User: What surface does this nanobody cover on TsaE, a tRNA threonylcarbamoyladenosine biosynthesis protein from Sphingorhabdus?

Target: MIVRTEAEMERLGFDLAGRVGPGQLVTLSGPLGAGKTVLSRAILRALGFDGDVSSPTYAIIHEYDEPAMRMPVVHADLYRLKAPGELYELGLFDDQASLKLVEWPEMGGQALLRVDVAITITPLADGSREVTINEKGM

Starting binder: QVQLQESGGGLVQAGGSLRLSCAASAAISDFFTVGWYRQAPGKERAAAAAARSNGYTVAADSVKGRFTISRDNAKNTVYLQMNSLKPEDTAVYYCAAGRYGGYDWDYWGQGTQVTVSS

The two are predicted to dock like this:
């Protein structure tokens, strides 16, 4: 699908939040500036988080659980991950009930074999984005 | 169709305790999250506490340490133990339940009034 604005990316994130559940692994692939964090933020806000959402690029992992949220969420950015083994030490999978939103999933190696929703965002020459969404069983 | 019915509300003096119950007409084990919302006079409805099916609980800062949510899957009942009650806890309390997917709360109770007198 073609997404032309940040507002359209936010609407897509809202729609995706209606189709995700606890414990699922959602991956977001694409180059820097493609809109991965915009989409992740939109999903988090739809699930009931109303605070500030910043990129977890340097922290690697941010955790979100509040009483208004339908499920806890772990938002991870693996860009600075030194080795896939670090995922276990960072506790990405410690809370099996959390929804995982993982940017730069290719850095996670075999630790990320069981993906429920795979999202790829490709910038186009006109400034729009091509977004591909592969859901479990595709 | 699932029905949620709250009970246990009433009038209590500040510093007192109440235990709210929310009986479900179907198995609450089908819900990942069950929770309690409250609406004080002139305020928007706000989440007070939630319980996840894995046993984790979370509470709003305003009630942490005073309110404890629990779920009893065998009795299909959600509880809210409210201790050290304050006049600002005066509100209609609603039980809510969400299935395993999405962001919408699928079911809501009718509400029970809690009034805390000074």
């Amino acid at each position: 699908m073609i997404v032309r604005t940040e507002a359209e990316m936010e609407r897509l994130g809202f729609d995706l939040a209606g189709r995700v559940g606890p414990g699922q692994l959602v991956t977001l692939s694409g180059p820097l500036g493609a809109g991965k964090t915009v989409l992740s933020r939109a999903i988090l806000r739809a699930l009931g988080f109303d605070g500030d959402v910043s990129s977890p690029t340097y922290a690697i992992i941010h955790e979100y659980d509040e009483p208004a949220m339908r499920m806890p969420v772990v938002h991870a950015d693996l860009y600075r991950l030194k080795a896939p083994g670090e995922l276990y030490e960072l506790g990405l999978f410690d809370d099996q009930a959390s929804l995982k939103l993982v940017e730069w999933p290719e850095m996670g190696g075999q630790a990320l074999l069981r993906v429920d929703v795979a999202i790829t965002i490709t910038p186009l020459a006109d400034g729009s984005r091509e977004v591909t969404i592969n859901e479990k069983g595709m | 169709q699932v029905q949620l019915q709250e009970s246990g509300g009433g009038l209590v003096q500040a510093g007192g305790s109440l235990r709210l119950s929310c009986a479900a007409s179907a198995a609450i084990s089908d819900f990942f999250t069950v929770g309690w919302y409250r609406q004080a006079p002139g305020k928007e409805r706000a989440a007070a506490a939630a319980a996840r099916s894995n046993g984790y609980t979370v509470a709003a800062d305003s009630v942490k340490g005073r309110f404890t949510i629990s779920r009893d899957n065998a009795k299909n009942t959600v509880y809210l133990q409210m201790n050290s009650l304050k006049p600002e806890d005066t509100a209609v309390y609603y039980c809510a339940a969400g299935r395993y997917g999405g962001y919408d709360w699928d079911y809501w109770g009718q509400g029970t009034q809690v009034t805390v007198s000074s």

Model: It covers the target's helical stretch from Phe14 and the loop at Val20 to Pro22, the loop from Asp65 to Pro72, and patches near Ala46 and Asp95. Numbering runs sequentially along each chain, not by an antibody scheme. All structures and outcomes here are computed predictions, not measurements.

User: Each trial mutates the template, the best design so far. What do R99Y and W105G do in CDR3?

Model: The pair is far inferior by the score. In the template, Arg99's backbone hydrogen-bonds to the target's Arg70, and Trp105 rests against the same residue. The variant has no reliable pose. Losing the large ring may hurt, but neither mutation is isolated.

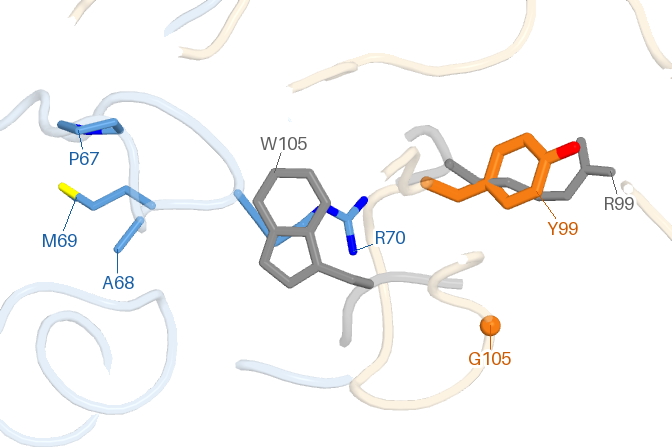
R99Y and W105G overlaid on the template's pose near target Pro67 to Arg70, with old side chains gray, new ones orange and target residues blue. Here and below, any dashes link polar atoms that lie close in one sampled model; the description keeps to bonds found in a majority of the models.

User: How does Y100R fare?

Model: By the score, it is far inferior. Tyr100 in CDR3 lies against the target's Pro22, a favorable pairing of rings, and with arginine the binder cannot be placed confidently. This template may depend on that packing.

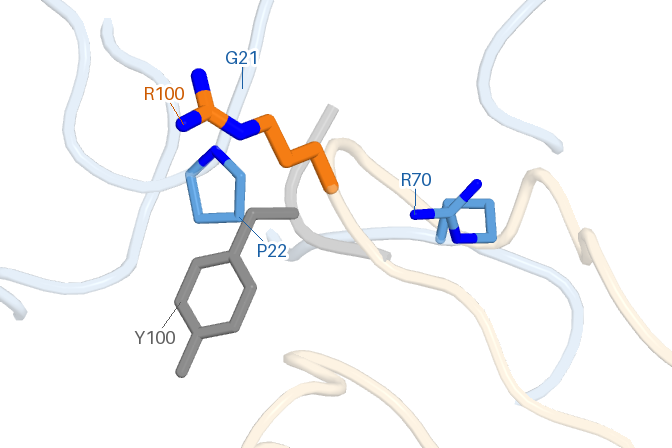
Y100R overlaid on the template's pose beside target Gly21, Pro22 and Arg70.

User: And G98Q?

Model: It is far inferior by the score. Gly98 in CDR3 only grazes the target's Arg70, and glutamine yields no dependable pose, so the contacts offer no explanation.

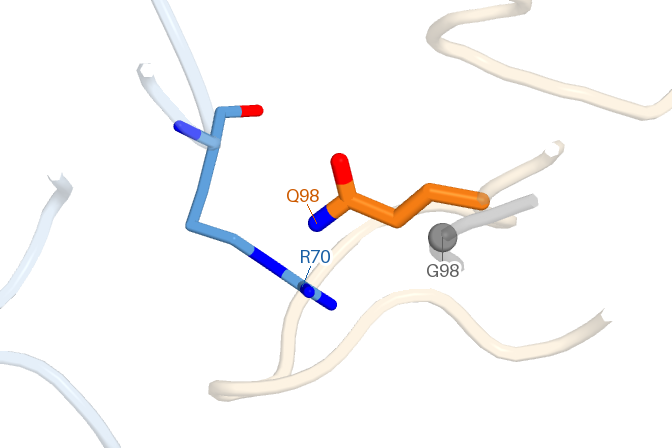
G98Q beside target Arg70.

User: What about N54H with R99K?

Model: The score is about level, so the template stays. In CDR2, His54 keeps Asn54's contact with the target's Ala97 but drops its hydrogen bond to Asp95. Lys99 loses the backbone bond to the target's Arg70. Neither bond seems essential.

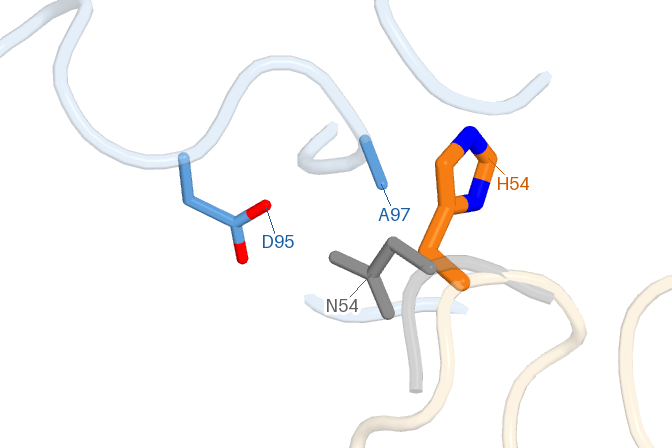
N54H near target Asp95 and Ala97.

User: What happens with Y100I and D106Y?

Model: Together they are far inferior by the score. Isoleucine replaces the ring lying on the target's Pro22, while tyrosine replaces a CDR3 aspartate that just brushes Arg70. The pose becomes uncertain, and either mutation could be responsible.

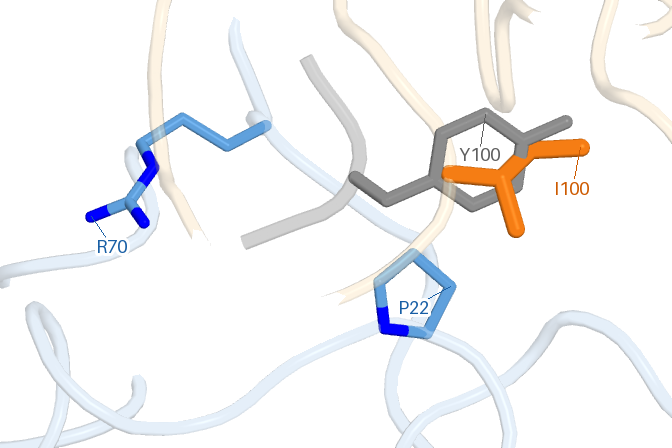
Y100I near target Pro22 and Arg70.

User: How does G102S compare?

Model: The score rates it far inferior. Gly102 forms a backbone-to-backbone hydrogen bond with the target's Val20, whereas Ser102's backbone bonds to Arg70. The binder's Tyr103 also gains a backbone bond to Arg70 but leaves Leu47, and Gly101 loses its Arg70 bond. This part of CDR3 may need glycine's backbone freedom.

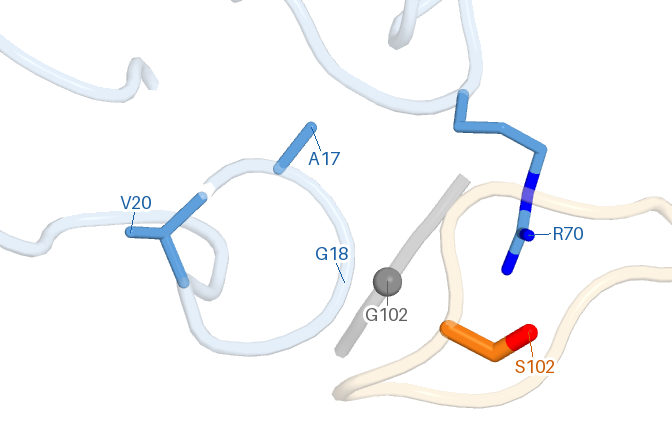
G102S among target Ala17, Gly18, Val20 and Arg70.

User: And G102M with W105D?

Model: That variant is plainly inferior by the score. Met102 loses the bond to the target's Val20, and Asp105 makes no lasting contact where tryptophan covered Arg70. The binder also loses Thr33's bond to Arg70, Arg52's contact with Pro72 and Tyr103's with Phe14, suggesting a wider loosening.

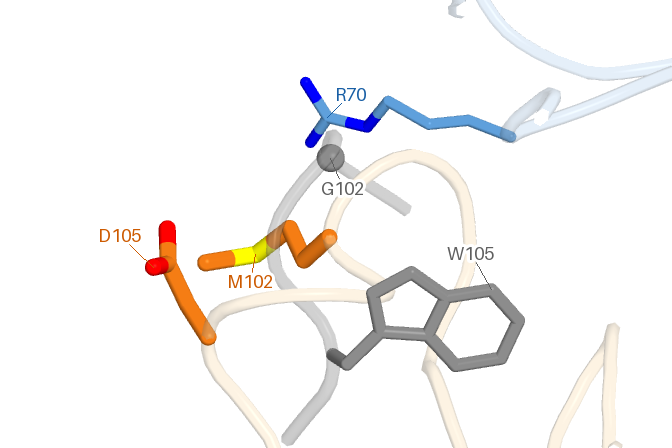
G102M and W105D near target Arg70, with the old binder overlaid on the new pose.

User: What does G98Y do?

Model: It is plainly superior by the score and becomes the template. Where glycine hardly reached the target, Tyr98 packs against Arg70 and Met71. The binder's Tyr103 gains a backbone bond to Arg70, while residues 99, 101 and 102 lose their backbone bonds to the target. Since glutamine fares poorly here, the gain probably reflects a flat aromatic face, not simply added size.

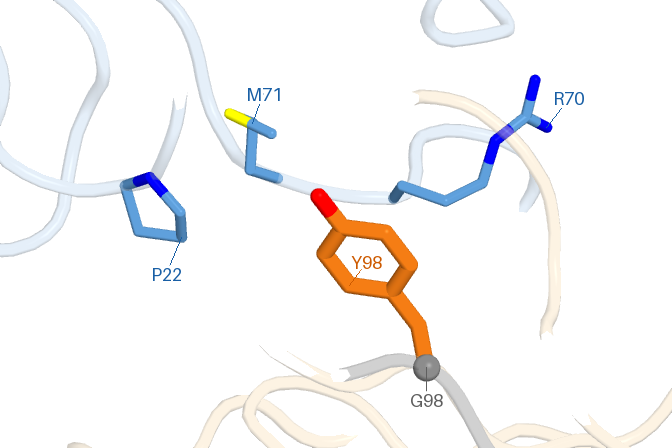
G98Y beside target Pro22, Arg70 and Met71.

User: How do F32L and Y103R fare?

Model: By the score, they are plainly inferior. Phe32 in CDR1 touches the target's Pro22, Met71, Pro72 and Ala97, but the smaller leucine reaches only Pro22. Arg103 keeps most of tyrosine's contacts, trading the target's Ala46 for Phe14. Lost hydrophobic packing at 32 is a plausible cause, though not isolated.

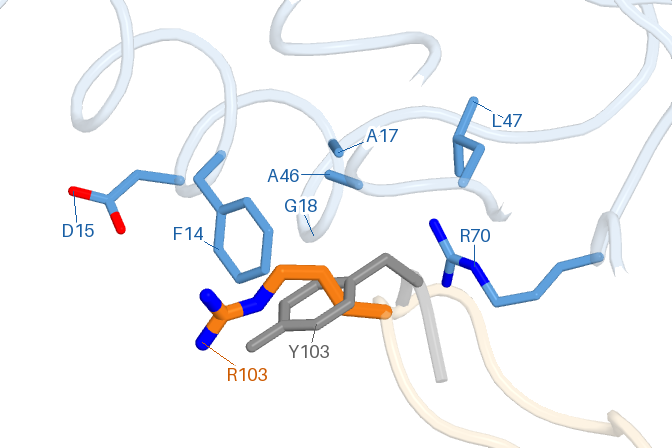
Y103R near target Phe14, Ala17, Gly18, Ala46 and Arg70.

User: What about Y100R with G101T?

Model: This pair is plainly superior by the score, and both mutations carry forward. Arg100 lies against the target's Gly21 as well as Pro22. Thr101 has no stable contact, where glycine skimmed Val20. Y100R fares badly on the starting design, so its effect seems to depend on context, perhaps Tyr98, Thr101 or both.

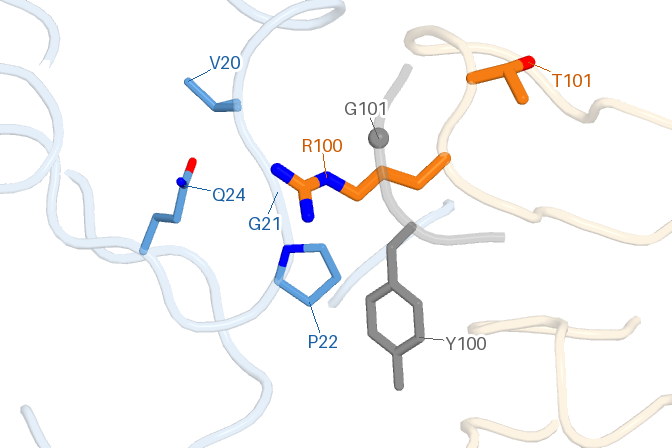
Y100R and G101T beside target Val20, Gly21, Pro22 and Gln24.

User: And A59F with G102E?

Model: The result is far inferior by the score. Before and after, position 59 in CDR2 only grazes the target's Pro67, and 102 its Gly18. The binder's Asn54 gains contact with Ala97. These contacts don't explain the drop, although it fits a preference for glycine at 102.

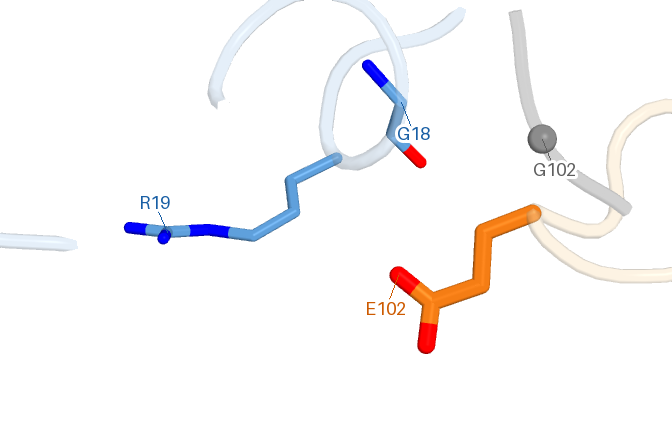
G102E near target Gly18 and Arg19.

User: What do F32W and R100F give?

Model: They give a design far inferior by the score. Trp32 loses the target's Pro72, and Phe100 keeps Pro22 but loses Gly21. The binder's Asn54 gains Ala97, but Arg52 leaves Met71 and Tyr103 leaves Ala17 and Gly18. The bulky rings may shift the binder, though their effects cannot be separated.

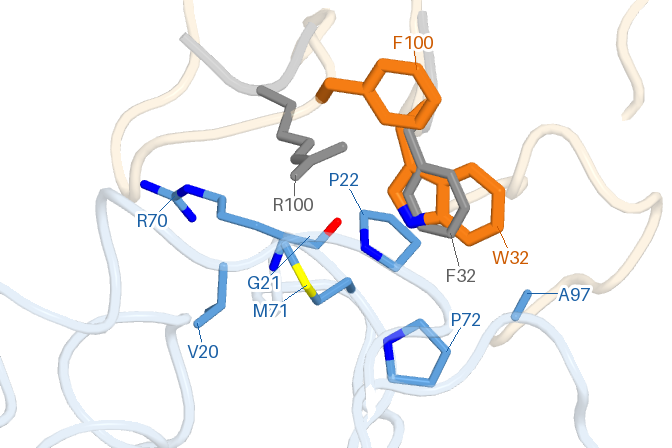
F32W and R100F near target Gly21, Pro22, Met71, Pro72 and Ala97.

User: How about V58K?

Model: The score makes it plainly inferior. Like valine, this CDR2 lysine sits against the target's Asp65, Glu66 and Pro67, forming no salt bridge despite the nearby acids. Partly burying an unpaired charge may be the cost.

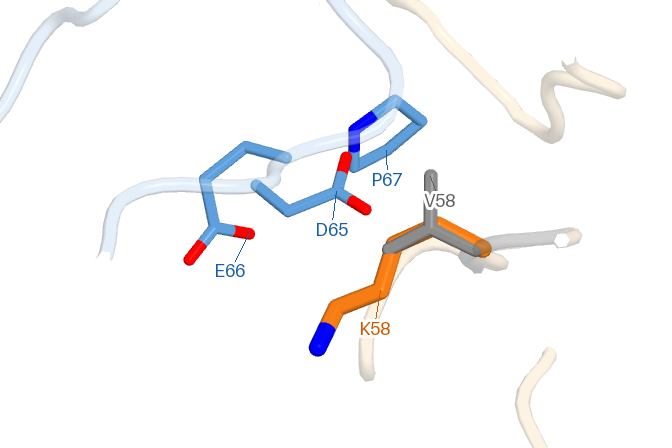
V58K against target Asp65, Glu66 and Pro67.

User: And R52W with D104S?

Model: They are far inferior by the score, with no trustworthy pose. In the template, Arg52 in CDR2 forms a salt bridge with the target's Asp65 and hydrogen-bonds to the Glu66 and Met69 backbones. Asp104 in CDR3 forms a salt bridge with Arg70. Neither replacement is charged, so losing either pairing could explain this.

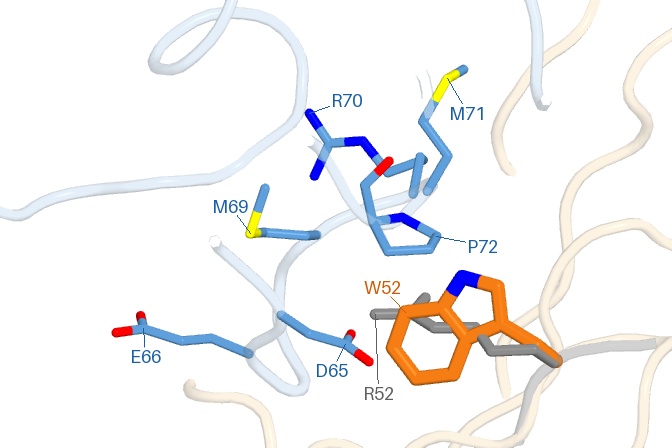
R52W overlaid on the template's pose beside target Asp65, Glu66 and Met69 to Pro72.

User: What comes of Y56H and Y103H?

Model: By the score, the pair is plainly superior and becomes the template. Tyr56 in CDR2 has no consistent contact by now, whereas His56 hydrogen-bonds to the target's Asp65. His103 gives up the target's Ala46 but keeps the other contacts and adds bonds to the Phe14 and Gly18 backbones. Compact rings able to hydrogen-bond seem to suit both sites, though either could supply the gain.

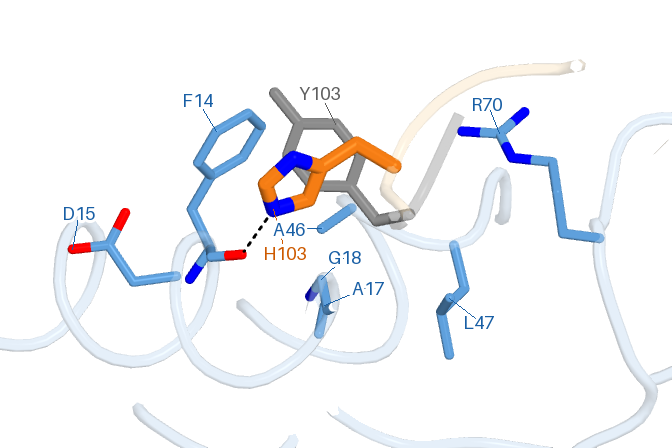
Y103H near target Phe14, Ala17, Gly18, Ala46 and Arg70.

User: Which design is best overall?

Model: The one carrying Y56H, G98Y, Y100R, G101T and Y103H. It is far superior to the start by the score, with a confidently predicted interface.

Final binder: QVQLQESGGGLVQAGGSLRLSCAASAAISDFFTVGWYRQAPGKERAAAAAARSNGHTVAADSVKGRFTISRDNAKNTVYLQMNSLKPEDTAVYYCAAYRRTGHDWDYWGQGTQVTVSS

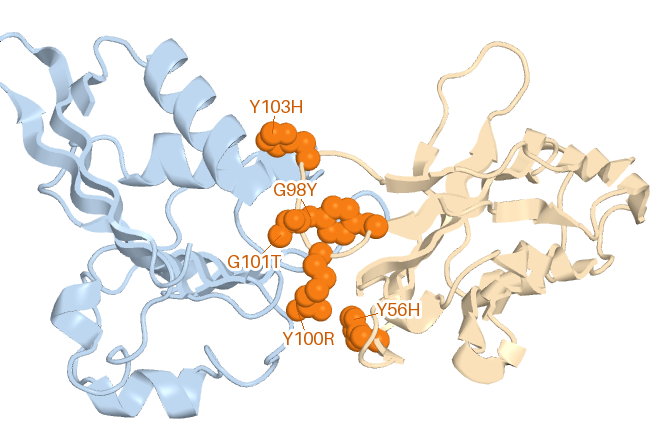
The final complex, with the target pale blue, the binder pale orange and side chains differing from the start as orange spheres.

User: What does this target want from a binder?

Model: The predictions favor surrounding the target's Arg70 with aromatic Tyr98 and Trp105, plus hydrogen bonds from Thr33 and the backbone of 103. They favor Phe32 on the hydrophobic patch of Pro22, Met71, Pro72 and Ala97, and small nonpolar residues at 47, 50 and 58 around Pro67. The target's Asp65 suits a positive Arg52 and a hydrogen-bonding His56, while its helix suits His103 beside a flexible Gly102. Arg100 is favored only alongside Tyr98 and Thr101.

They disfavor glutamine at 98, lysine at 58 and the side chains tried at 102. Replacing Phe32, Arg52, Asp104 or Trp105 also looks risky, although that evidence comes only from paired mutations.